Replacements in a nanobody modeled against a polyhydroxyalkanoic acid system protein

The starting design was a nanobody (VHH) that sat against a largely hydrophobic loop of its target, a polyhydroxyalkanoic acid system protein from Pseudomonadota. All structures and effects on binding described here were computed, and none has been checked by experiment. Numbering runs sequentially along each chain, without an antibody scheme.

Target sequence, possibly a single domain: MSNIHINYPMPCSLEQSKEVIQELLNDLAEKYYIHHHAIGENHYQLKGSGIKGEVKLDHQELIVTAQLNLMMMAFKPIIEKEIHNQLDKSFAHLS

Starting nanobody: QVQLQESGGGLVQAGGSLRLSCAASGGTSSIEIYAWFRQAPGKAREFAAGIGRITDITDYEDSVKGRFTISRDNAKNTMYLQMNSLKPEDTAVYYCAALRKNAGPLGVLRLEGYYWGKGTQVTVSS

In silico complex, binder last:
Amino acid sequence: MSNIHINYPMPCSLEQSKEVIQELLNDLAEKYYIHHHAIGENHYQLKGSGIKGEVKLDHQELIVTAQLNLMMMAFKPIIEKEIHNQLDKSFAHLS
Amino acid sequence: QVQLQESGGGLVQAGGSLRLSCAASGGTSSIEIYAWFRQAPGKAREFAAGIGRITDITDYEDSVKGRFTISRDNAKNTMYLQMNSLKPEDTAVYYCAALRKNAGPLGVLRLEGYYWGKGTQVTVSS
């Protein structure tokens, strides 16, 4: 059961979105030690300490889910807001 | 400062059991959560099980649910990890950890908000 579920409408083409998402995933690994691997076409599994997630890019939206463990659960509202902020920041210049 | 000492590691055949212990000393009122992490060769140190210092709320990584049980005895400042139905994939150095009350989300993500034991090796042969 996911603690977080976000559907983010894509403001740009699928091709542009693929490039932006890859850069975002690389940034997450560098800044937050949240690592990714592909589990299908435009479908990534994410893992960090206390957080597991999935990112799936559809032609109309980005679907983000996350599961938080005991250590991270108290920070759910902060994490959910930060996910939205990162997505807005990543796509700001394309809208 | 909080100090953590693990014991109970060793070699065991697949299907077997081990019980790990972690004794805590110094400043334990500053601890929010006790946890066990494990690190397999060539892999990152990963959460396995956690328990609140005061509450009985527990949490487990999916790969160990139903096989591992975390517990604590606050009178002895000791926590335990009962590991049953062990698999070769469980082979790792197991670390006792204590999350500080003021760690914040970055302290959890970067593993910088914990006090750490030195680790104990668990090897599961097939």
């Amino acid at each position: 059961m996911s603690n977080i579920h976000i559907n983010y409408p894509m403001p740009c083409s699928l091709e542009q979105s693929k490039e932006v998402i890859q850069e975002l995933l690389n940034d997450l690994a560098e800044k937050y030690y949240i690592h990714h691997h592909a589990i299908g076409e435009n479908h990534y599994q994410l893992k960090g300490s206390g957080i597991k997630g999935e990112v799936k890019l559809d032609h109309q939206e980005l679907i983000v889910t996350a599961q938080l463990n005991l250590m991270m659960m108290a920070f759910k509202p902060i994490i959910e807001k930060e996910i939205h902020n990162q997505l807005d920041k990543s796509f700001a210049h394309l809208s | 400062q909080v100090q953590l000492q693990e014991s109970g590691g060793g070699l065991v055949q697949a299907g077997g059991s081990l019980r790990l212990s972690c004794a805590a000393s110094g400043g334990t009122s500053s601890i929010e959560i006790y946890a066990w992490f494990r690190q397999a060769p060539g892999k990152a140190r990963e959460f396995a099980a956690g328990i609140g210092r005061i509450t009985d709320i527990t949490d487990y990584e999916d790969s160990v649910k139903g096989r591992f049980t975390i517990s604590r005895d606050n009178a002895k400042n000791t926590m335990y990890l009962q590991m049953n139905s062990l698999k070769p994939e469980d082979t790792a150095v197991y670390y006792c950890a204590a999350l500080r009350k003021n760690a914040g989300p970055l302290g959890v993500l970067r593993l910088e908000g914990y006090y750490w034991g030195k680790g104990t090796q668990v090897t599961v042969s097939s």

The target's Leu70 lay against the binder's Ile33, Ile57 and Asp59, while neighboring Met71 was surrounded by the binder's Ile33, Phe47, Leu99, Val108 and Tyr114. CDR3 residues 105 to 110 covered the target's Met72, Phe75 and the stretch from Lys31 to Ile34. Framework residues Glu46 and Glu61 formed salt bridges with the target's Lys47 and Lys52, respectively. This was the first working design, the reference that a candidate had to beat.

1. I57T+G104T underperformed badly in silico. In the binder, Ile57 of CDR2 had rested on the target's Leu70, and Gly104 of CDR3 had grazed its Phe75. The candidate could not be placed reliably on the target, and this pairing could not show which threonine was responsible.

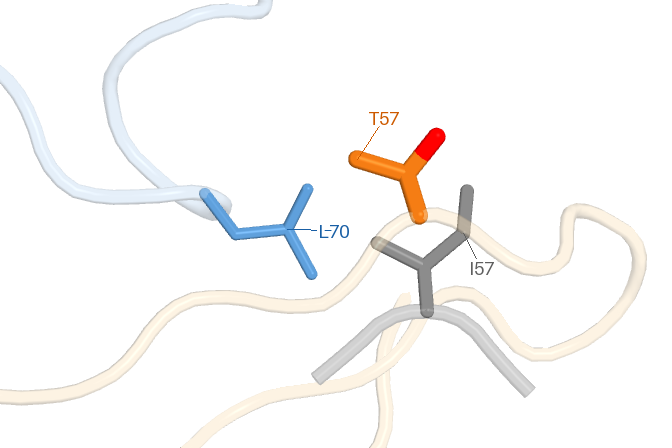
I57T beside the target's Leu70, with the old side chain gray, the new one orange and target residues blue. Only one of the repeated predictions is pictured each time, with dashes for its possible hydrogen bonds; a bond that most other predictions lack is treated as absent in the text.

2. D59W was predicted to bind far more weakly. Asp59 in CDR2 had both touched the target's Leu70 and hydrogen-bonded to its backbone. Tryptophan is much larger and lacks the carboxylate, so crowding or a lost bond may explain why no dependable binding arrangement emerged.

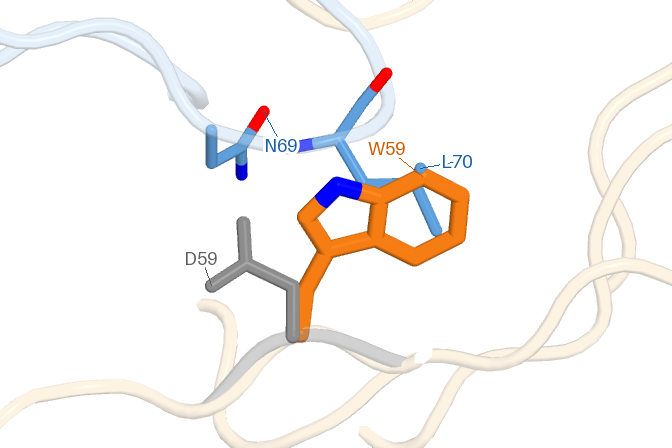
D59W overlaid on the earlier pose, with the target's Asn69 and Leu70.

3. G104F+P105Y+V108Y came out far behind in the prediction, with its position on the target uncertain. Pro105 had lain against the target's Met72 and Phe75. Val108 had contacted both methionines and made a backbone hydrogen bond to the target's Ser49. Three aromatic rings probably overfilled this compact part of CDR3.

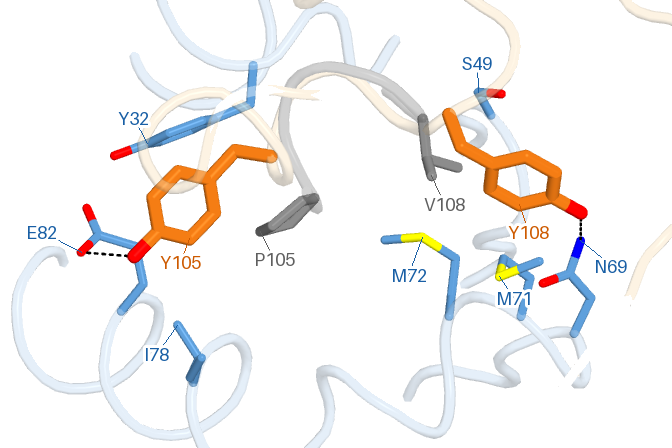
V108Y and P105Y among target residues including Tyr32, Ser49, Met71 and Met72.

4. G104T alone was predicted to be very harmful and gave no trustworthy complex. Because Gly104 had only brushed the target's Phe75, its value may lie in allowing a loop shape that a branched residue resists. This replacement could by itself account for the first candidate's result.

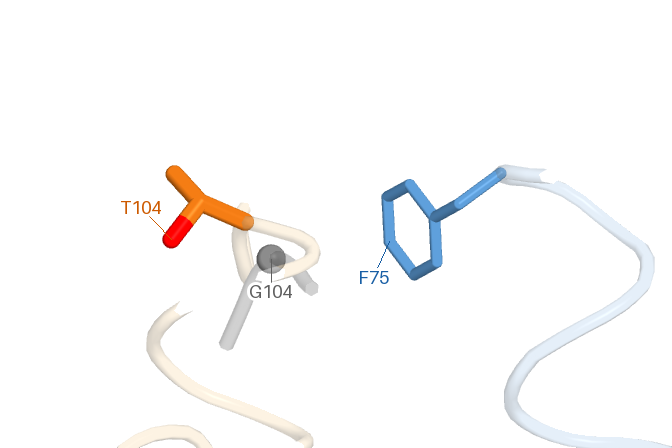
G104T next to the target's Phe75.

5. P105Y+V108Y+Y114V also underperformed by a wide margin in silico, leaving the docking unresolved. Gly104 was intact, but two tyrosines again replaced compact residues facing the target's Met72, while valine removed the ring that had met its Met71. Either crowding or lost packing could have contributed.

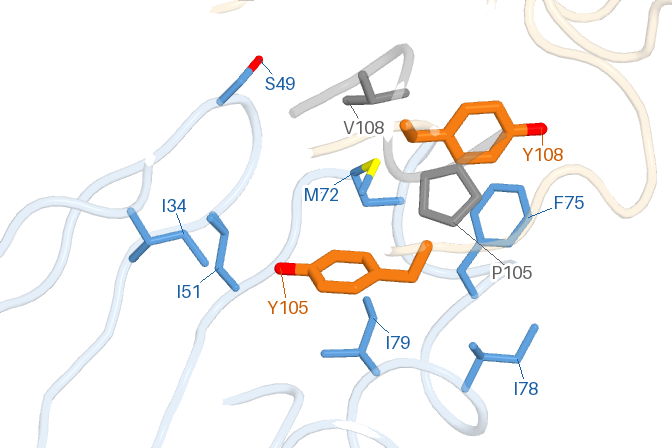
P105Y and V108Y with target residues including Ser49, Met72, Phe75 and Ile79.

6. With R110F, predicted binding became much weaker and no pose was convincing. Arg110 in CDR3 had lain along the target's Tyr33 and hydrogen-bonded to the backbone of its Lys31. Phenylalanine might pack against a tyrosine, but its side chain cannot donate such a bond.

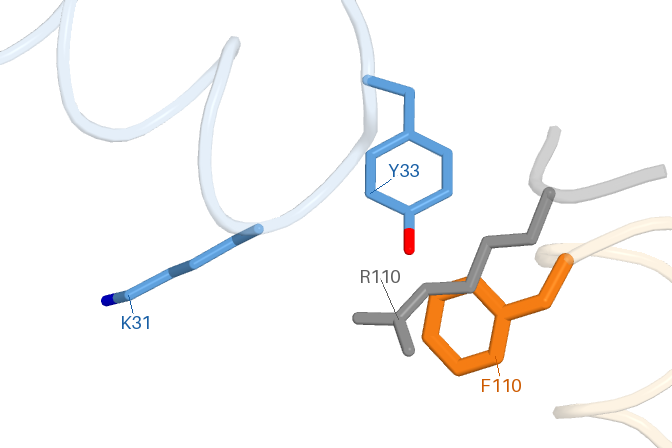
R110F superimposed on the earlier pose, near the target's Lys31 and Tyr33.

7. I57L+V108P fell far behind in the prediction, without a reliable fit to the target. Leucine kept hydrophobic character where Ile57 had met the target's Leu70. Proline restricts the main chain and lacks an amide hydrogen, so it may have disrupted Val108's backbone bond to the target's Ser49, although it was not tried alone.

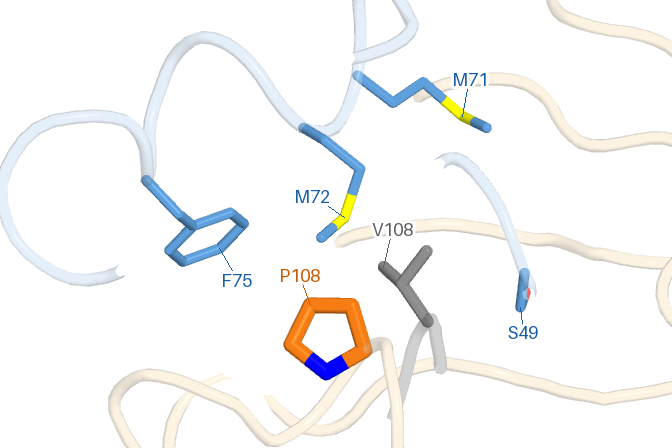
V108P with the target's Ser49, Met71, Met72 and Phe75.

8. S29D+G52A outperformed the working design in silico and took its place. Position 29 in CDR1 made no lasting target contact as serine or aspartate, and position 52 in CDR2 only skimmed the target's Leu70 as glycine or alanine. The binder's Ile57 actually lost its packing against Leu70, so the contacts did not explain the gain.

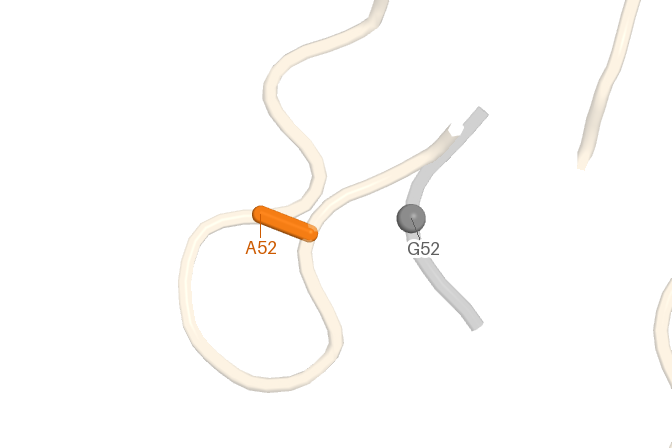
G52A in the binder, with no target residue near enough to be drawn.

9. I31V+E32A+I57T was predicted to bind more tightly, and all three replacements were carried forward. In CDR1, position 31 stayed clear of the target, and alanine gave up Glu32's faint contact with the target's Ala74. In CDR2, Thr57 packed against the target's Leu70, which Ile57 had by then only grazed. That contact may have helped, but the credit belonged to the set.

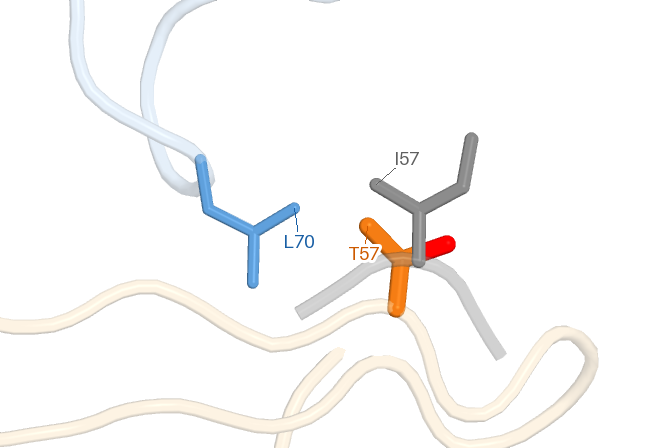
I57T alongside the target's Leu70.

10. P105R+L106F was predicted to be strongly harmful, and the modeled complex became unreliable. Pro105 had fitted against the target's Met72 and Phe75, and Leu106 against its Tyr32. Arginine brought a long, charged chain to a nonpolar patch and phenylalanine added bulk, either of which might have unseated CDR3.

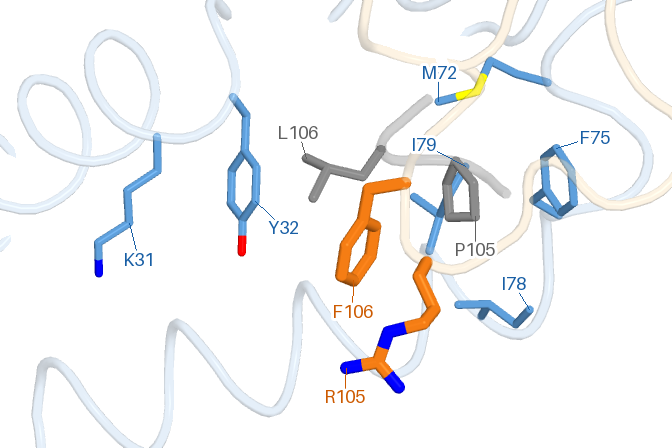
L106F and P105R laid onto the earlier pose, with target residues including Tyr32, Met72 and Phe75.

11. L106Y+L109V+R110F underperformed heavily in silico and yielded no credible placement. The three original residues had together covered the target's Lys31 to Ile34, with Leu109 bridging Tyr32, Ile34 and Met72. R110F had already been very damaging alone in the prediction, so little could be learned about the other two.

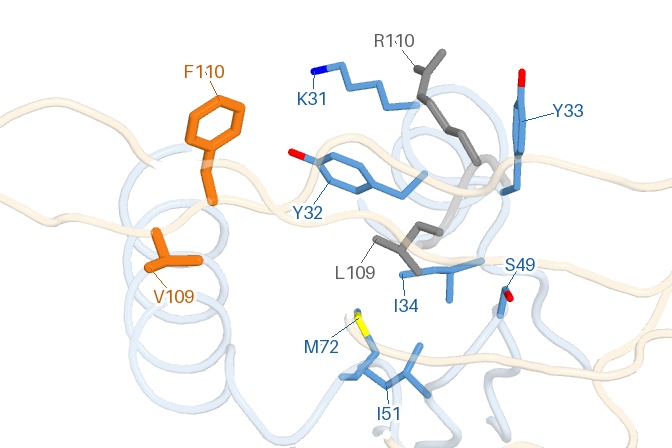
L109V and R110F overlaid on the earlier pose, with target residues including Lys31, Tyr32, Tyr33 and Ile34.

12. G104T, now made in the updated working design, again came out far behind in the prediction. This time the contacts could be read: Thr104 brushed the target's Phe75 just as glycine had, but the binder's Pro105 lost its packing on Met72 and Val108 lost its packing on Met71. That pattern suggested a distortion passed along the loop.

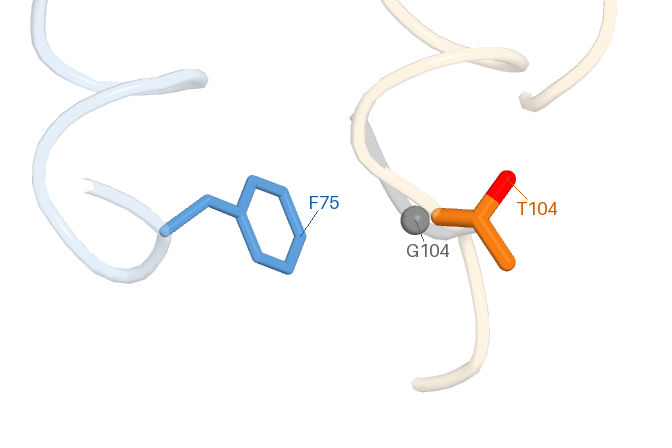
G104T and the neighboring target residue Phe75.

13. L109N was predicted to weaken binding greatly, and no well-supported pose remained. Leu109 had joined the target's Tyr32, Ile34 and Met72 in a hydrophobic cluster. Asparagine is not much smaller, but its polar amide would probably be poorly satisfied there.

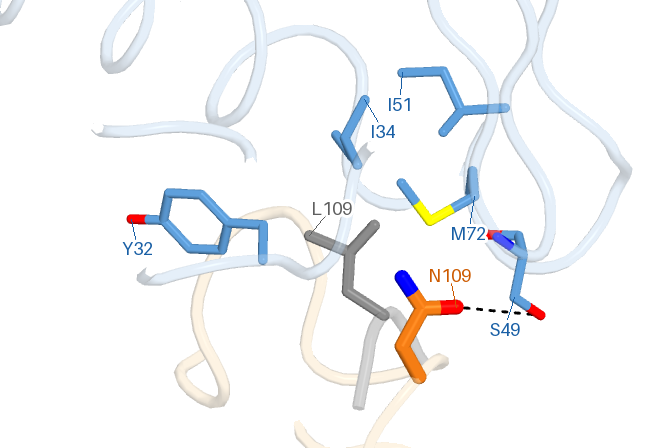
L109N among the target's Tyr32, Ile34, Ser49, Ile51 and Met72.

14. L99Y+L109V came out well behind in the prediction, a large drop that left the binder's placement in doubt. Tyrosine enlarged a CDR3 side chain already touching the target's Met71, while valine shortened the one reaching its Tyr32, Ile34 and Met72. One site may have been overfilled, the other underfilled, or both.

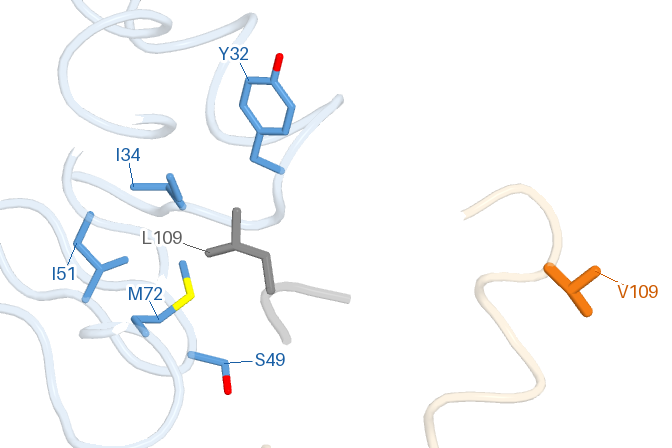
L109V superimposed on the earlier pose, with target residues including Tyr32, Ile34 and Met72.

15. For A35I+L99Y, the prediction was much weaker binding, with no settled arrangement. Ala35 in CDR1 had lightly touched the target's Met71, and Leu99 had packed against it. Enlarging both probably left the methionine too little room. L99Y had now appeared in two poor candidates, though never alone.

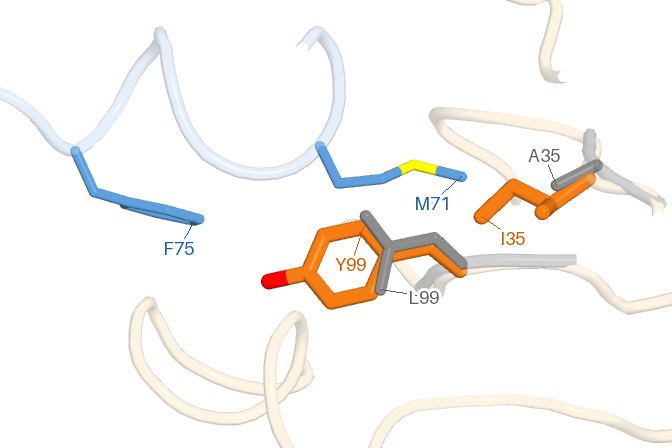
L99Y and A35I laid onto the earlier pose, beside the target's Met71 and Phe75.

16. R110G was predicted to be severely harmful and could not be docked with confidence. Glycine removed the side chain that had reached the target's Tyr33 and the backbone of Lys31. Since phenylalanine had not substituted either, arginine's combination of length and hydrogen bonding seemed important.

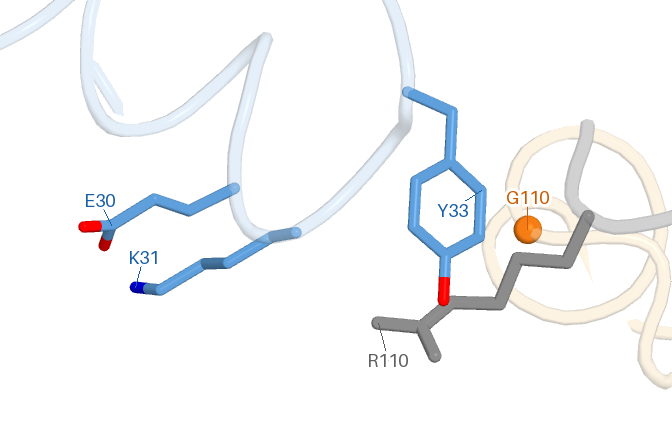
R110G near the target's Glu30, Lys31 and Tyr33.

17. Y114F outperformed the working design in silico and was kept. This CDR3 ring still packed against the target's Met71, now without its hydroxyl. Around it, the binder's Phe37 gained contact with Met71 as Ile33 lost it, and Val108 gained packing against the target's Ser49. A less polar lining may have let the methionine settle more favorably.

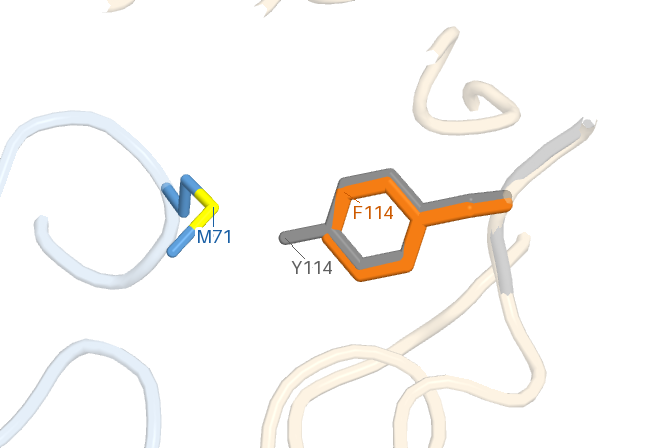
Y114F against the target's Met71.

The best design overall carried S29D+I31V+E32A+G52A+I57T+Y114F. It came out far ahead of the start in the prediction, with a confidently modeled interface.

Final nanobody: QVQLQESGGGLVQAGGSLRLSCAASGGTDSVAIYAWFRQAPGKAREFAAGIARITDTTDYEDSVKGRFTISRDNAKNTMYLQMNSLKPEDTAVYYCAALRKNAGPLGVLRLEGFYWGKGTQVTVSS

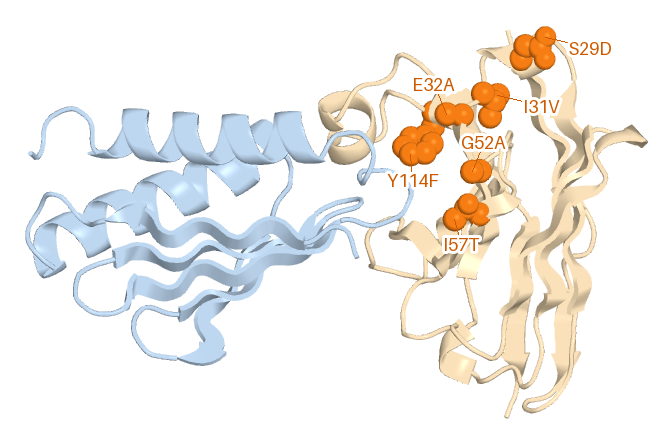
The whole final complex, with the target pale blue, the binder pale orange and side chains differing from the start as orange spheres.

The predictions favored a binder that closely enclosed the target's Leu70, Met71 and Met72. Met71 was best served by a nonpolar pocket of Phe37, Phe47, Leu99, Val108 and Phe114. Leu70 was held by Ile33, the small Thr57 and Asp59, whose acidic side chain could bond to its backbone. Glu61 and Asp62 supplied negative charge for the target's Lys52, although neither was varied.

In CDR3, the favored pattern was glycine at 104, compact Pro105 against the target's Met72, Phe75 and Ile79, and Val108 with its backbone bond to Ser49. Leucines at 106 and 109 covered the target's Tyr32, with Leu109 also reaching Ile34 and Met72, and Arg110 engaged Tyr33 and the Lys31 backbone. Single replacements argued against a branched residue at 104, a polar one at 109, tryptophan at 59 and loss of arginine at 110. Combined replacements argued, less directly, against extra bulk at 35, 99, 105, 106 and 108. The predicted gains came from modest changes that left residues 104 to 110 intact.